A lone arginine, following a run of aspartates at the end of a helix, marked this site on VIN3-like protein 2 from Arabidopsis thaliana. The binder was an antibody Fv. All structures and binding changes described here were predicted by computation, not observed in experiments.

Target sequence: GGTESGLEHCVKIIRQLECSGHIDKNFAQDFLTWYSLRATSQEIRVVKDFIDTFIDDPMALAEQLIDTFDDRVSIKR

Starting Fv: VH: EVQLQQSGAELVRPGASVKLSCTASGFTFTDSPMHWVKQRPEQGLEWIGRIRPRKGKTEYDPSFQGKATITADTSSNTAYLELSSLTSEDTAVYYCTRDQPLFPAGLDYWGQGTSVTVSS VL: DIQMTQSPASLSASVGETVTITCRASGNVRRLVAWYQQKQGKSPQLLVYNAKYLFDGVPSRFSGSGSGTQYSLKINSLQPEDFGSYYCQHNNDPPQYTFGGGTKLEVK

Predicted complex (target, then binder):
């Protein structure tokens, strides 16, 4: 299943993207609310691994996160 | 548990069309793109295309443009592959498979495959 | 347009050996590479995604690595159940998801 370290890691990176202006506050809040309350163990693991894949390119990471959630999944639930 | 159940084997004539189905369960159908993959006898895997069921957006390998049509029915959690103008080159096993949820992070669950045999 | 060139096309090895299979992408695929195993008569199974992450349940003797255009799958201490075919795939820059040509791993 999912882990606390995966959630904590994701929160830190998403907040860093928000602080640096790569994603806006509303997206960051909606993403983290979904991630902490609704994400399955597999989703938590995949998100962490995806974030880590792009960790050295925050602009690319932000673009991929936004495109993924705009096209695939509503995170506002 | 994630399951992808594919329709049964098809024996068809050249020039005909066939429509294969793949019914998904154990996950939110609109959260994962569904892919179709071709494997001819004793050959490797060929990506055909994918559908994003939430909006119905499709993408195809150029070699399957005009040959393959991918659709989805979100009310039945079923993806479809239609193959037109069949020839002997279309004789293959066809797999449906899904991306891991949310991100394109590998095709984690595969259907059992549907054998299509095109013979005169 | 990105092609995956997988090598070798076939490989003979004994149980207990360590083998490495490689894929070269014709352009940067940003570590969005997956590896699959297909045993005779079965559907493919995901082994590795995003170049280096093991899918749930995959034994730790499998490992993936690479970045940019060069990617590898390593199998340490081969077991009898590891013989079969292996495929790489990039899943970067839709609409092109391209499999490598495959590697048939046979017992020596």
């Amino acid at each position: 299943g999912g882990t606390e370290s995966g959630l904590e890691h994701c929160v830190k990176i998403i907040r860093q993207l928000e602080c640096s202006g790569h994603i806006d506050k509303n997206f960051a809040q909606d993403f983290l609310t979904w991630y902490s309350l609704r994400a399955t163990s597999q989703e938590i693991r995949v998100v962490k691994d995806f974030i880590d894949t792009f960790i050295d390119d925050p602009m690319a990471l932000a673009e991929q996160l936004i495109d993924t959630f705009d096209d695939r999944v509503s995170i506002k639930r | 548990e994630v399951q992808l159940q594919q329709s049964g084997a098809e024996l068809v004539r050249p020039g005909a069309s066939v429509k294969l189905s793949c019914t998904a369960s154990g996950f939110t159908f609109t959260d994962s793109p569904m892919h179709w993959v071709k494997q001819r006898p004793e050959q490797g895997l060929e990506w055909i295309g994918r559908i994003r069921p939430r909006k119905g957006k499709t993408e195809y390998d150029p070699s399957f443009q005009g040959k393959a049509t991918i659709t989805a029915d979100t009310s039945s959690n079923t993806a479809y592959l239609e193959l037109s103008s069949l020839t002997s080159e279309d004789t293959a096993v066809y797999y449906c498979t899904r991306d891991q949820p949310l991100f394109p992070a590998g095709l984690d669950y595969w259907g059992q495959g549907t054998s299509v045999t095109v013979s005169s | 347009d990105i092609q995956m060139t997988q090598s070798p096309a076939s490989l003979s090895a004994s149980v207990g050996e360590t083998v490495t299979i490689t894929c070269r992408a014709s352009g940067n695929v940003r570590r969005l590479v997956a590896w699959y195993q297909q045993k005779q008569g079965k559907s493919p199974q995901l082994l590795v995604y995003n170049a280096k992450y093991l899918f749930d349940g995959v034994p730790s003797r499998f490992s993936g690595s690479g970045s940019g255009t060069q990617y590898s799958l390593k199998i340490n201490s081969l077991q009898p159940e590891d013989f079969g075919s292996y495929y790489c795939q990039h899943n970067n820059d839709p609409p092109q998801y391209t499999f490598g040509g495959g590697t048939k791993l046979e017992v020596k």

Heavy- and light-chain residues carry the prefixes H: and L:, numbered sequentially along each chain, and unprefixed residues belong to the target. Initially, H:Pro33 lay against that arginine, Arg72, while H:Phe103 in CDR-H3 nestled among Val46, Val47, Phe50, Leu65, Thr68 and Phe69. CDR-L1 covered Thr53 and Phe54. Each design was built on and compared with the reference, the best sequence up to that point.

Design 1, H:p.Arg54Asn, left predicted binding about the same. In CDR-H2, the arginine had rested against Ser74, whereas the shorter asparagine hydrogen-bonded to the backbone of Asp71. One peripheral contact apparently made up for the other, and the starting Fv remained the reference.

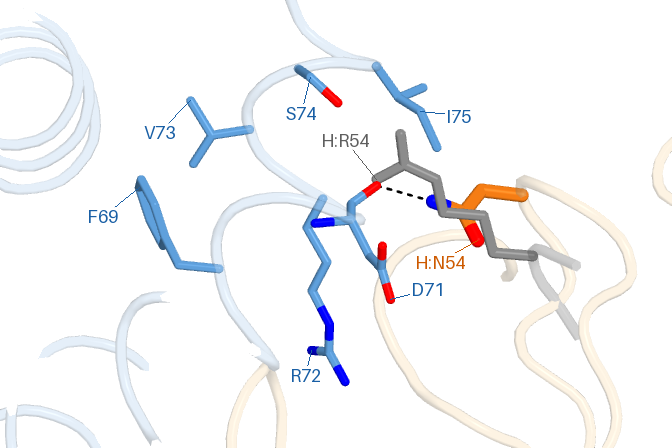
H:p.Arg54Asn near Asp71 and Ser74, with the old side chain gray, the new one orange and target residues blue. In every panel, a dashed line is a polar contact in that particular model; a bond that most other predictions lack is treated as absent in the text.

Design 2 combined H:p.Arg52Lys + H:p.Leu102Gly + H:p.Pro104Leu, and predicted binding was stronger. The lysine kept the salt bridge to Asp71 and added Asp67. In CDR-H3, glycine gave up the leucine's packing on Trp34, Glu43 and Val73 but bonded to Arg72 backbone to backbone, while H:Leu104 reached Glu43 and Val46. The pose shifted, bringing H:Phe103 against Phe31, Trp34 and Val73. A better-seated loop was a plausible cause, though no single replacement could be credited. This became the reference.

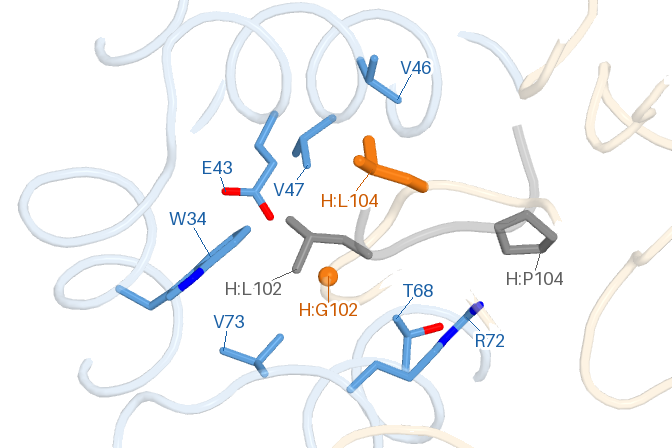
H:p.Leu102Gly + H:p.Pro104Leu with Trp34, Glu43, Val46 and Arg72.

Design 3, H:p.Thr30Arg + H:p.Asp31Glu + L:p.Asn92Pro, made no appreciable difference to predicted binding. The new CDR-H1 arginine found no lasting partner, the glutamate lost the aspartate's hydrogen bond to Ser74, and the CDR-L3 proline lost one to Gln64. These bonds seemed dispensable in this setting. The reference was kept.

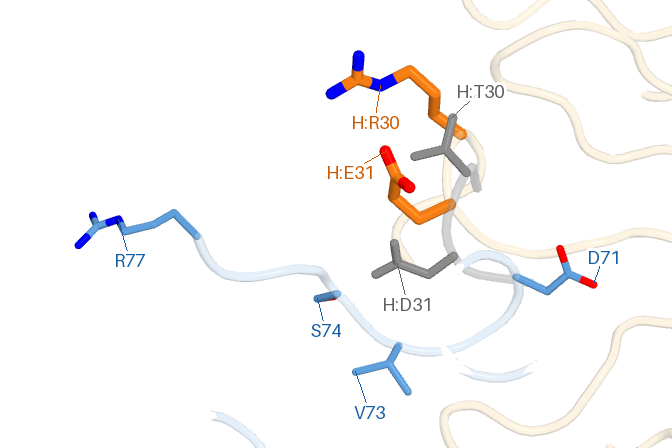
H:p.Thr30Arg + H:p.Asp31Glu near Asp71, Val73 and Ser74.

With L:p.Tyr49Phe in design 4, predicted binding was essentially unchanged. Removing the hydroxyl from this framework residue ended its hydrogen bond to Gln42 and left the ring grazing Gln42 and Val46. The bond probably contributed little, as is common where water can substitute. The replacement was not retained.

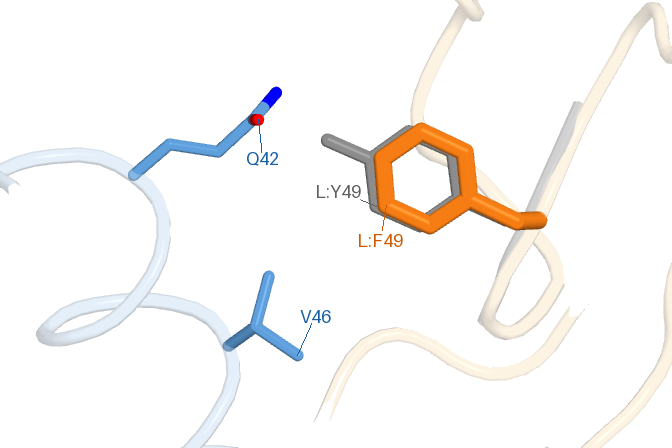
L:p.Tyr49Phe beside Gln42 and Val46.

Design 5 introduced H:p.Ala105Arg and gave stronger predicted binding. The CDR-H3 alanine had made no persistent contact, but arginine reached far enough to hydrogen-bond to Thr68 and lie against Arg72. Arginines can stack despite their like charges, especially with carboxylates nearby, and L:Asp93 now formed a salt bridge with Arg72. H:Lys57 also paired with Asp71. These additions likely outweighed the repulsion, and the design became the reference.

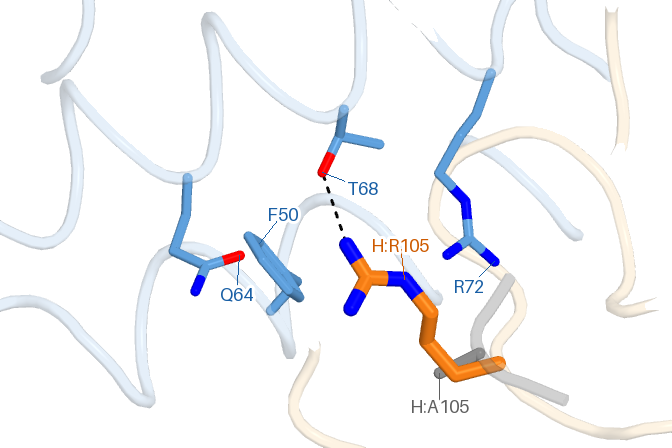
H:p.Ala105Arg among Phe50, Gln64, Thr68 and Arg72.

Predicted binding was weaker for design 6, L:p.Arg30Asn. This CDR-L1 arginine had packed against Thr53 and Phe54, hydrogen-bonded to the Thr53 backbone and formed a salt bridge with Asp56. Asparagine preserved only the packing, suggesting that length and positive charge mattered here. The arginine stayed.

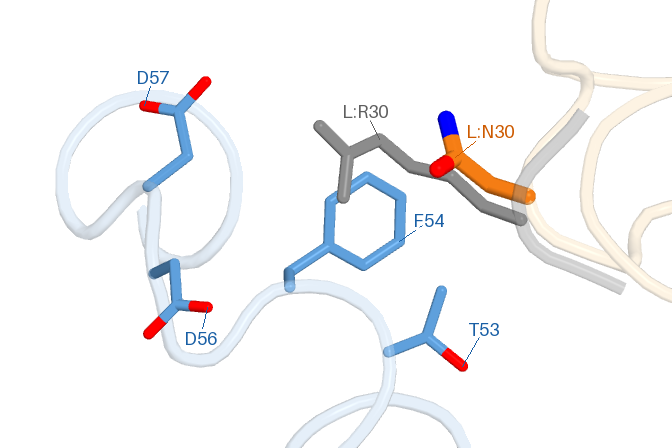
L:p.Arg30Asn with Thr53, Phe54 and Asp56.

In design 7, L:p.Arg30Gly, predicted binding was much weaker. Glycine lost the same polar contacts and most of the packing on Thr53 and Phe54 as well. The salt bridges from H:Lys57 to Asp71 and L:Asp93 to Arg72 also disappeared. The steeper fall than with asparagine suggested that the side chain's bulk helped hold the interface together. The reference stood.

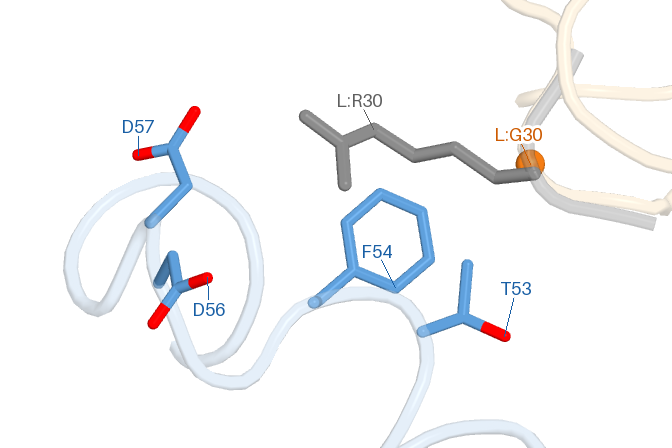
L:p.Arg30Gly with Thr53, Phe54 and Asp56.

Design 8 carried H:p.Phe103Tyr + L:p.Tyr49His + L:p.Asp93Glu, and predicted binding was far weaker. No reliable pose emerged, so the new contacts could not be read. Previously, H:Phe103 had occupied the hydrophobic pocket, L:Tyr49 had bonded to Gln42, and L:Asp93 had paired with Arg72. Burying a hydroxyl in that pocket could have been costly, but its effect was not separated from the others. All three were discarded.

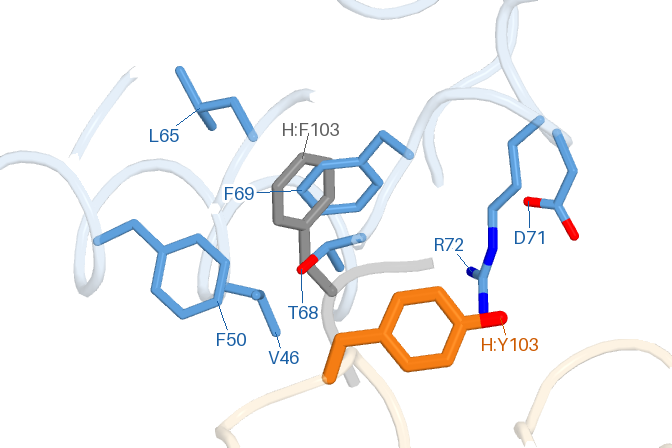
H:p.Phe103Tyr with Phe50, Leu65, Thr68 and Phe69.

Design 9, H:p.Gly102Asp, weakened predicted binding. The glycine's backbone hydrogen bonds to Arg72 vanished, and the aspartate sat close to Glu43 instead of pairing with the arginine. Since the earlier leucine had also allowed a backbone bond to Arg72, the negative charge was a likelier problem than size alone. Glycine was kept.

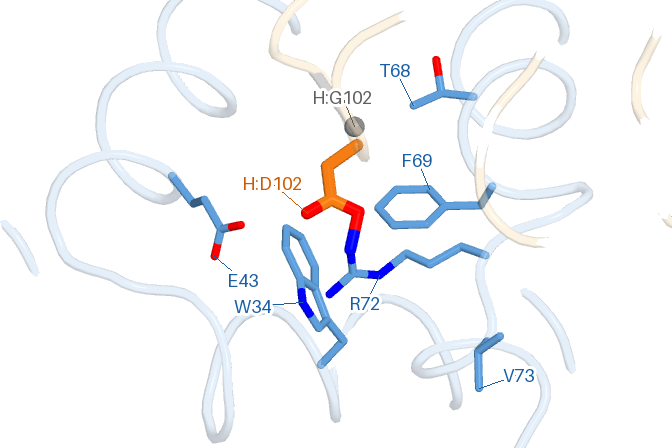
H:p.Gly102Asp near Glu43 and Arg72.

For design 10, H:p.Pro33Val + L:p.Arg31Tyr + L:p.Tyr53His, predicted binding was much weaker. In the reference, H:Pro33 had touched Arg72, L:Arg31 had touched Thr53, and L:Tyr53 in CDR-L2 had packed against Gln42 and Val46 while hydrogen-bonding to Asp49. The variant could not be placed on the target with confidence, leaving the cause unresolved. The reference did not change.

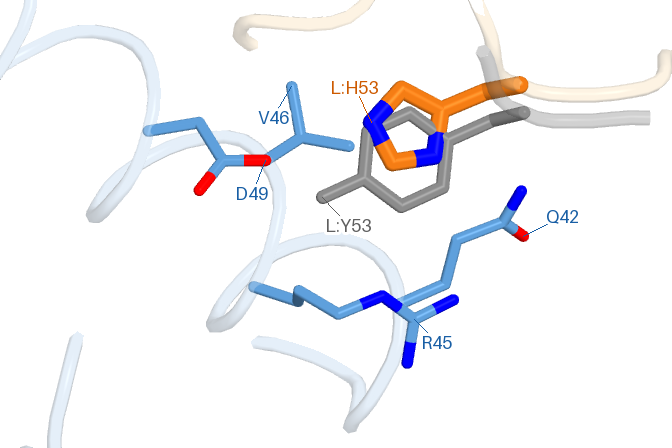
L:p.Tyr53His with Gln42, Val46 and Asp49.

Design 11 made the replacement H:p.Lys55Ser, and predicted binding came out stronger. The CDR-H2 lysine had formed a salt bridge with Asp70, whereas serine hydrogen-bonded to Asp71 through both backbone and side chain. H:Asp31 gained contacts with Val73 and the Ser74 backbone, and H:Arg105 met Phe50, although H:Lys52 lost its bridge to Asp71. A small, neutral donor seemed to fit more closely than a long, flexible cation. This became the reference.

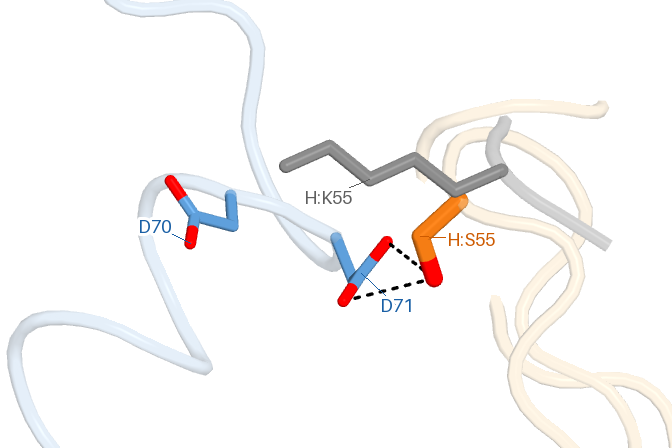
H:p.Lys55Ser beside Asp70 and Asp71.

L:p.Tyr53Gly, in design 12, led to weaker predicted binding. Glycine could supply neither the ring that had covered Val46 nor the hydroxyl that had bonded to Asp49. Some distant contacts of H:Asp31 and H:Ser55 were lost too, and new ones elsewhere apparently failed to compensate. The tyrosine remained.

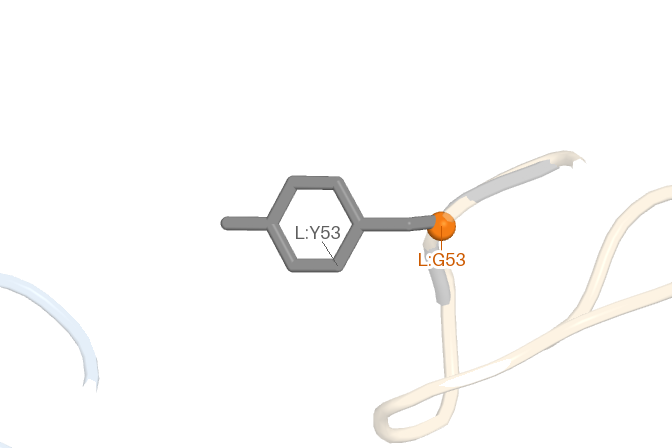
L:p.Tyr53Gly, with the old binder laid onto the new pose and no target residue near enough to draw.

Design 13 brought together H:p.Asp31Leu + L:p.Arg30Asn + L:p.Tyr53His, with weaker predicted binding. Leucine still lay against Arg72, Val73 and Ser74 but could not keep the aspartate's hydrogen bonds to Ser74. The asparagine bonded to Asp57 but lost the Thr53 and Asp56 contacts, and the histidine only brushed Asp49. L:p.Arg30Asn had already been unfavorable alone, so the other two could not be assigned a share. None was carried forward.

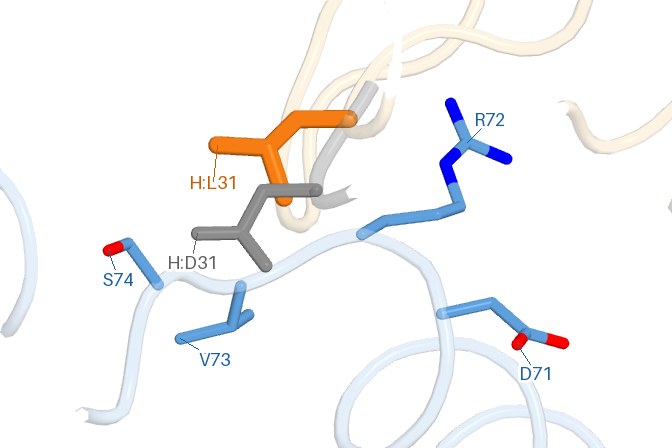
H:p.Asp31Leu with Arg72, Val73 and Ser74.

Predicted binding was weaker with design 14, H:p.Asp31Leu + L:p.Asn92Glu + L:p.Tyr97Asp. The leucine again forfeited the Ser74 hydrogen bonds, while the glutamate, like the asparagine before it, hardly met Phe54 or Gln64. In CDR-L3, L:Tyr97 had hydrogen-bonded to Arg72. Aspartate offered a complementary charge but made no stable contact, presumably because it was too short. Any of these changes could have contributed, and the reference was retained.

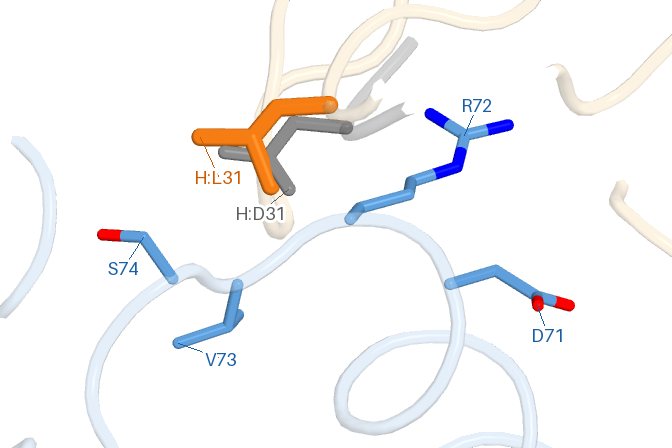
H:p.Asp31Leu near Asp71, Arg72, Val73 and Ser74.

Design 15, H:p.Ser32Thr + H:p.Ser55Arg + L:p.Asn50Tyr, had weaker predicted binding. The threonine stayed marginal to the interface. The arginine exchanged the serine's hydrogen bonds for salt bridges to Asp70 and Asp71, and the CDR-L2 tyrosine added packing on Asp49 and Phe50 and hydrogen bonds to Thr53 and the Asp49 backbone. These gains did not explain the result, but H:Asp31 lost its bonds to Ser74 and H:Arg54 its bond to the Val73 backbone. A long residue at H:55 may have unsettled those neighbors. The design was set aside.

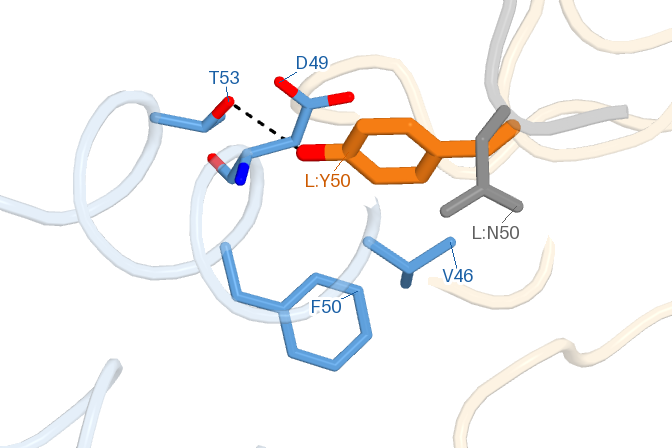
L:p.Asn50Tyr with Asp49, Phe50 and Thr53.

Design 16 tested H:p.Ser55Asp, and predicted binding weakened. A carboxylate now faced Asp71 where the serine had hydrogen-bonded to it. H:Lys57 lost its bridge to Asp71, although H:Lys52 regained one, and H:Asp31 lost contacts with Val73 and the Ser74 backbone. Charge repulsion was the probable cause, and serine was kept.

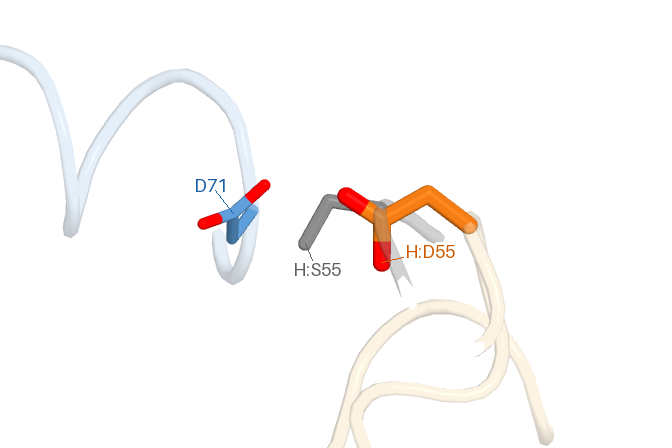
H:p.Ser55Asp beside Asp71.

In design 17, H:p.Pro33Ala + H:p.Arg54Gly + H:p.Arg105Lys, predicted binding was far weaker. Alanine no longer reached Arg72, and glycine gave up the hydrogen bonds that H:Arg54 had come to make with Ser74 and the backbones of Asp70 and Val73. Lysine held on to Thr68 but, lacking arginine's flat guanidinium group, lost Phe50, Gln64 and Arg72. The salt bridge from H:Asp99 to Arg72 also broke. The combined losses around Arg72 probably accounted for the drop, and the reference stood.

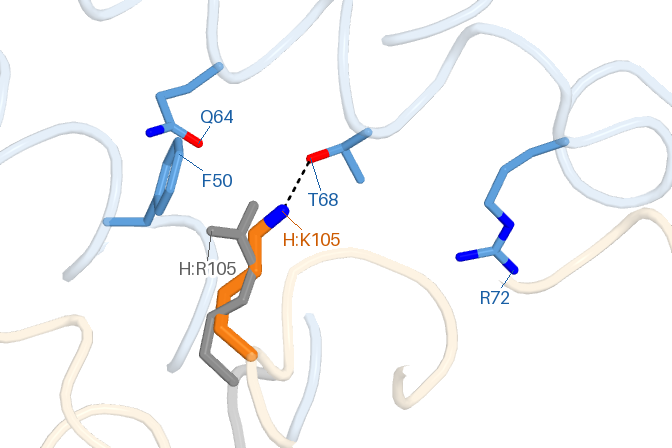
H:p.Arg105Lys among Phe50, Gln64, Thr68 and Arg72.

Design 11 was the best overall, carrying H:p.Arg52Lys + H:p.Lys55Ser + H:p.Leu102Gly + H:p.Pro104Leu + H:p.Ala105Arg with an unaltered light chain. Its predicted binding was much stronger than that of the starting Fv, and its modelled interface was moderately confident.

Final Fv: VH: EVQLQQSGAELVRPGASVKLSCTASGFTFTDSPMHWVKQRPEQGLEWIGRIKPRSGKTEYDPSFQGKATITADTSSNTAYLELSSLTSEDTAVYYCTRDQPGFLRGLDYWGQGTSVTVSS VL: DIQMTQSPASLSASVGETVTITCRASGNVRRLVAWYQQKQGKSPQLLVYNAKYLFDGVPSRFSGSGSGTQYSLKINSLQPEDFGSYYCQHNNDPPQYTFGGGTKLEVK

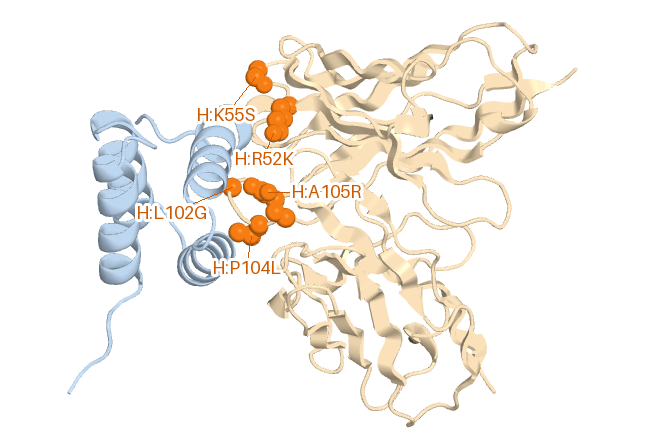
The whole final complex, with the target pale blue, the binder pale orange and side chains that differ from the start as orange spheres.

The predictions favored a hydrophobic center ringed by well-placed polar contacts. H:Phe103 filled the pocket formed by Phe31, Trp34, Val47, Phe50, Leu65, Thr68 and Phe69, although it was never replaced alone, and H:Leu104 covered Val46. Arg72 was met by the backbone of H:Gly102, by H:Pro33, H:Asp99, L:Asp93 and L:Tyr97, and by a favored arginine at H:105 that also reached Phe50, Gln64 and Thr68. The acidic stretch around Asp71 suited a small, neutral hydrogen-bond donor at H:55, with lysines nearby at H:52 and H:57. On the light chain, the predictions favored a long, positive side chain at L:30 for Thr53, Phe54 and Asp56, and a tyrosine at L:53 for Val46 and Asp49.

They disfavored acidic residues at H:55 and H:102, which faced the target's own carboxylates, and shortening of L:Arg30 or L:Tyr53. The hydroxyl of L:Tyr49 appeared optional, and extra salt bridges did not by themselves ensure stronger predicted binding.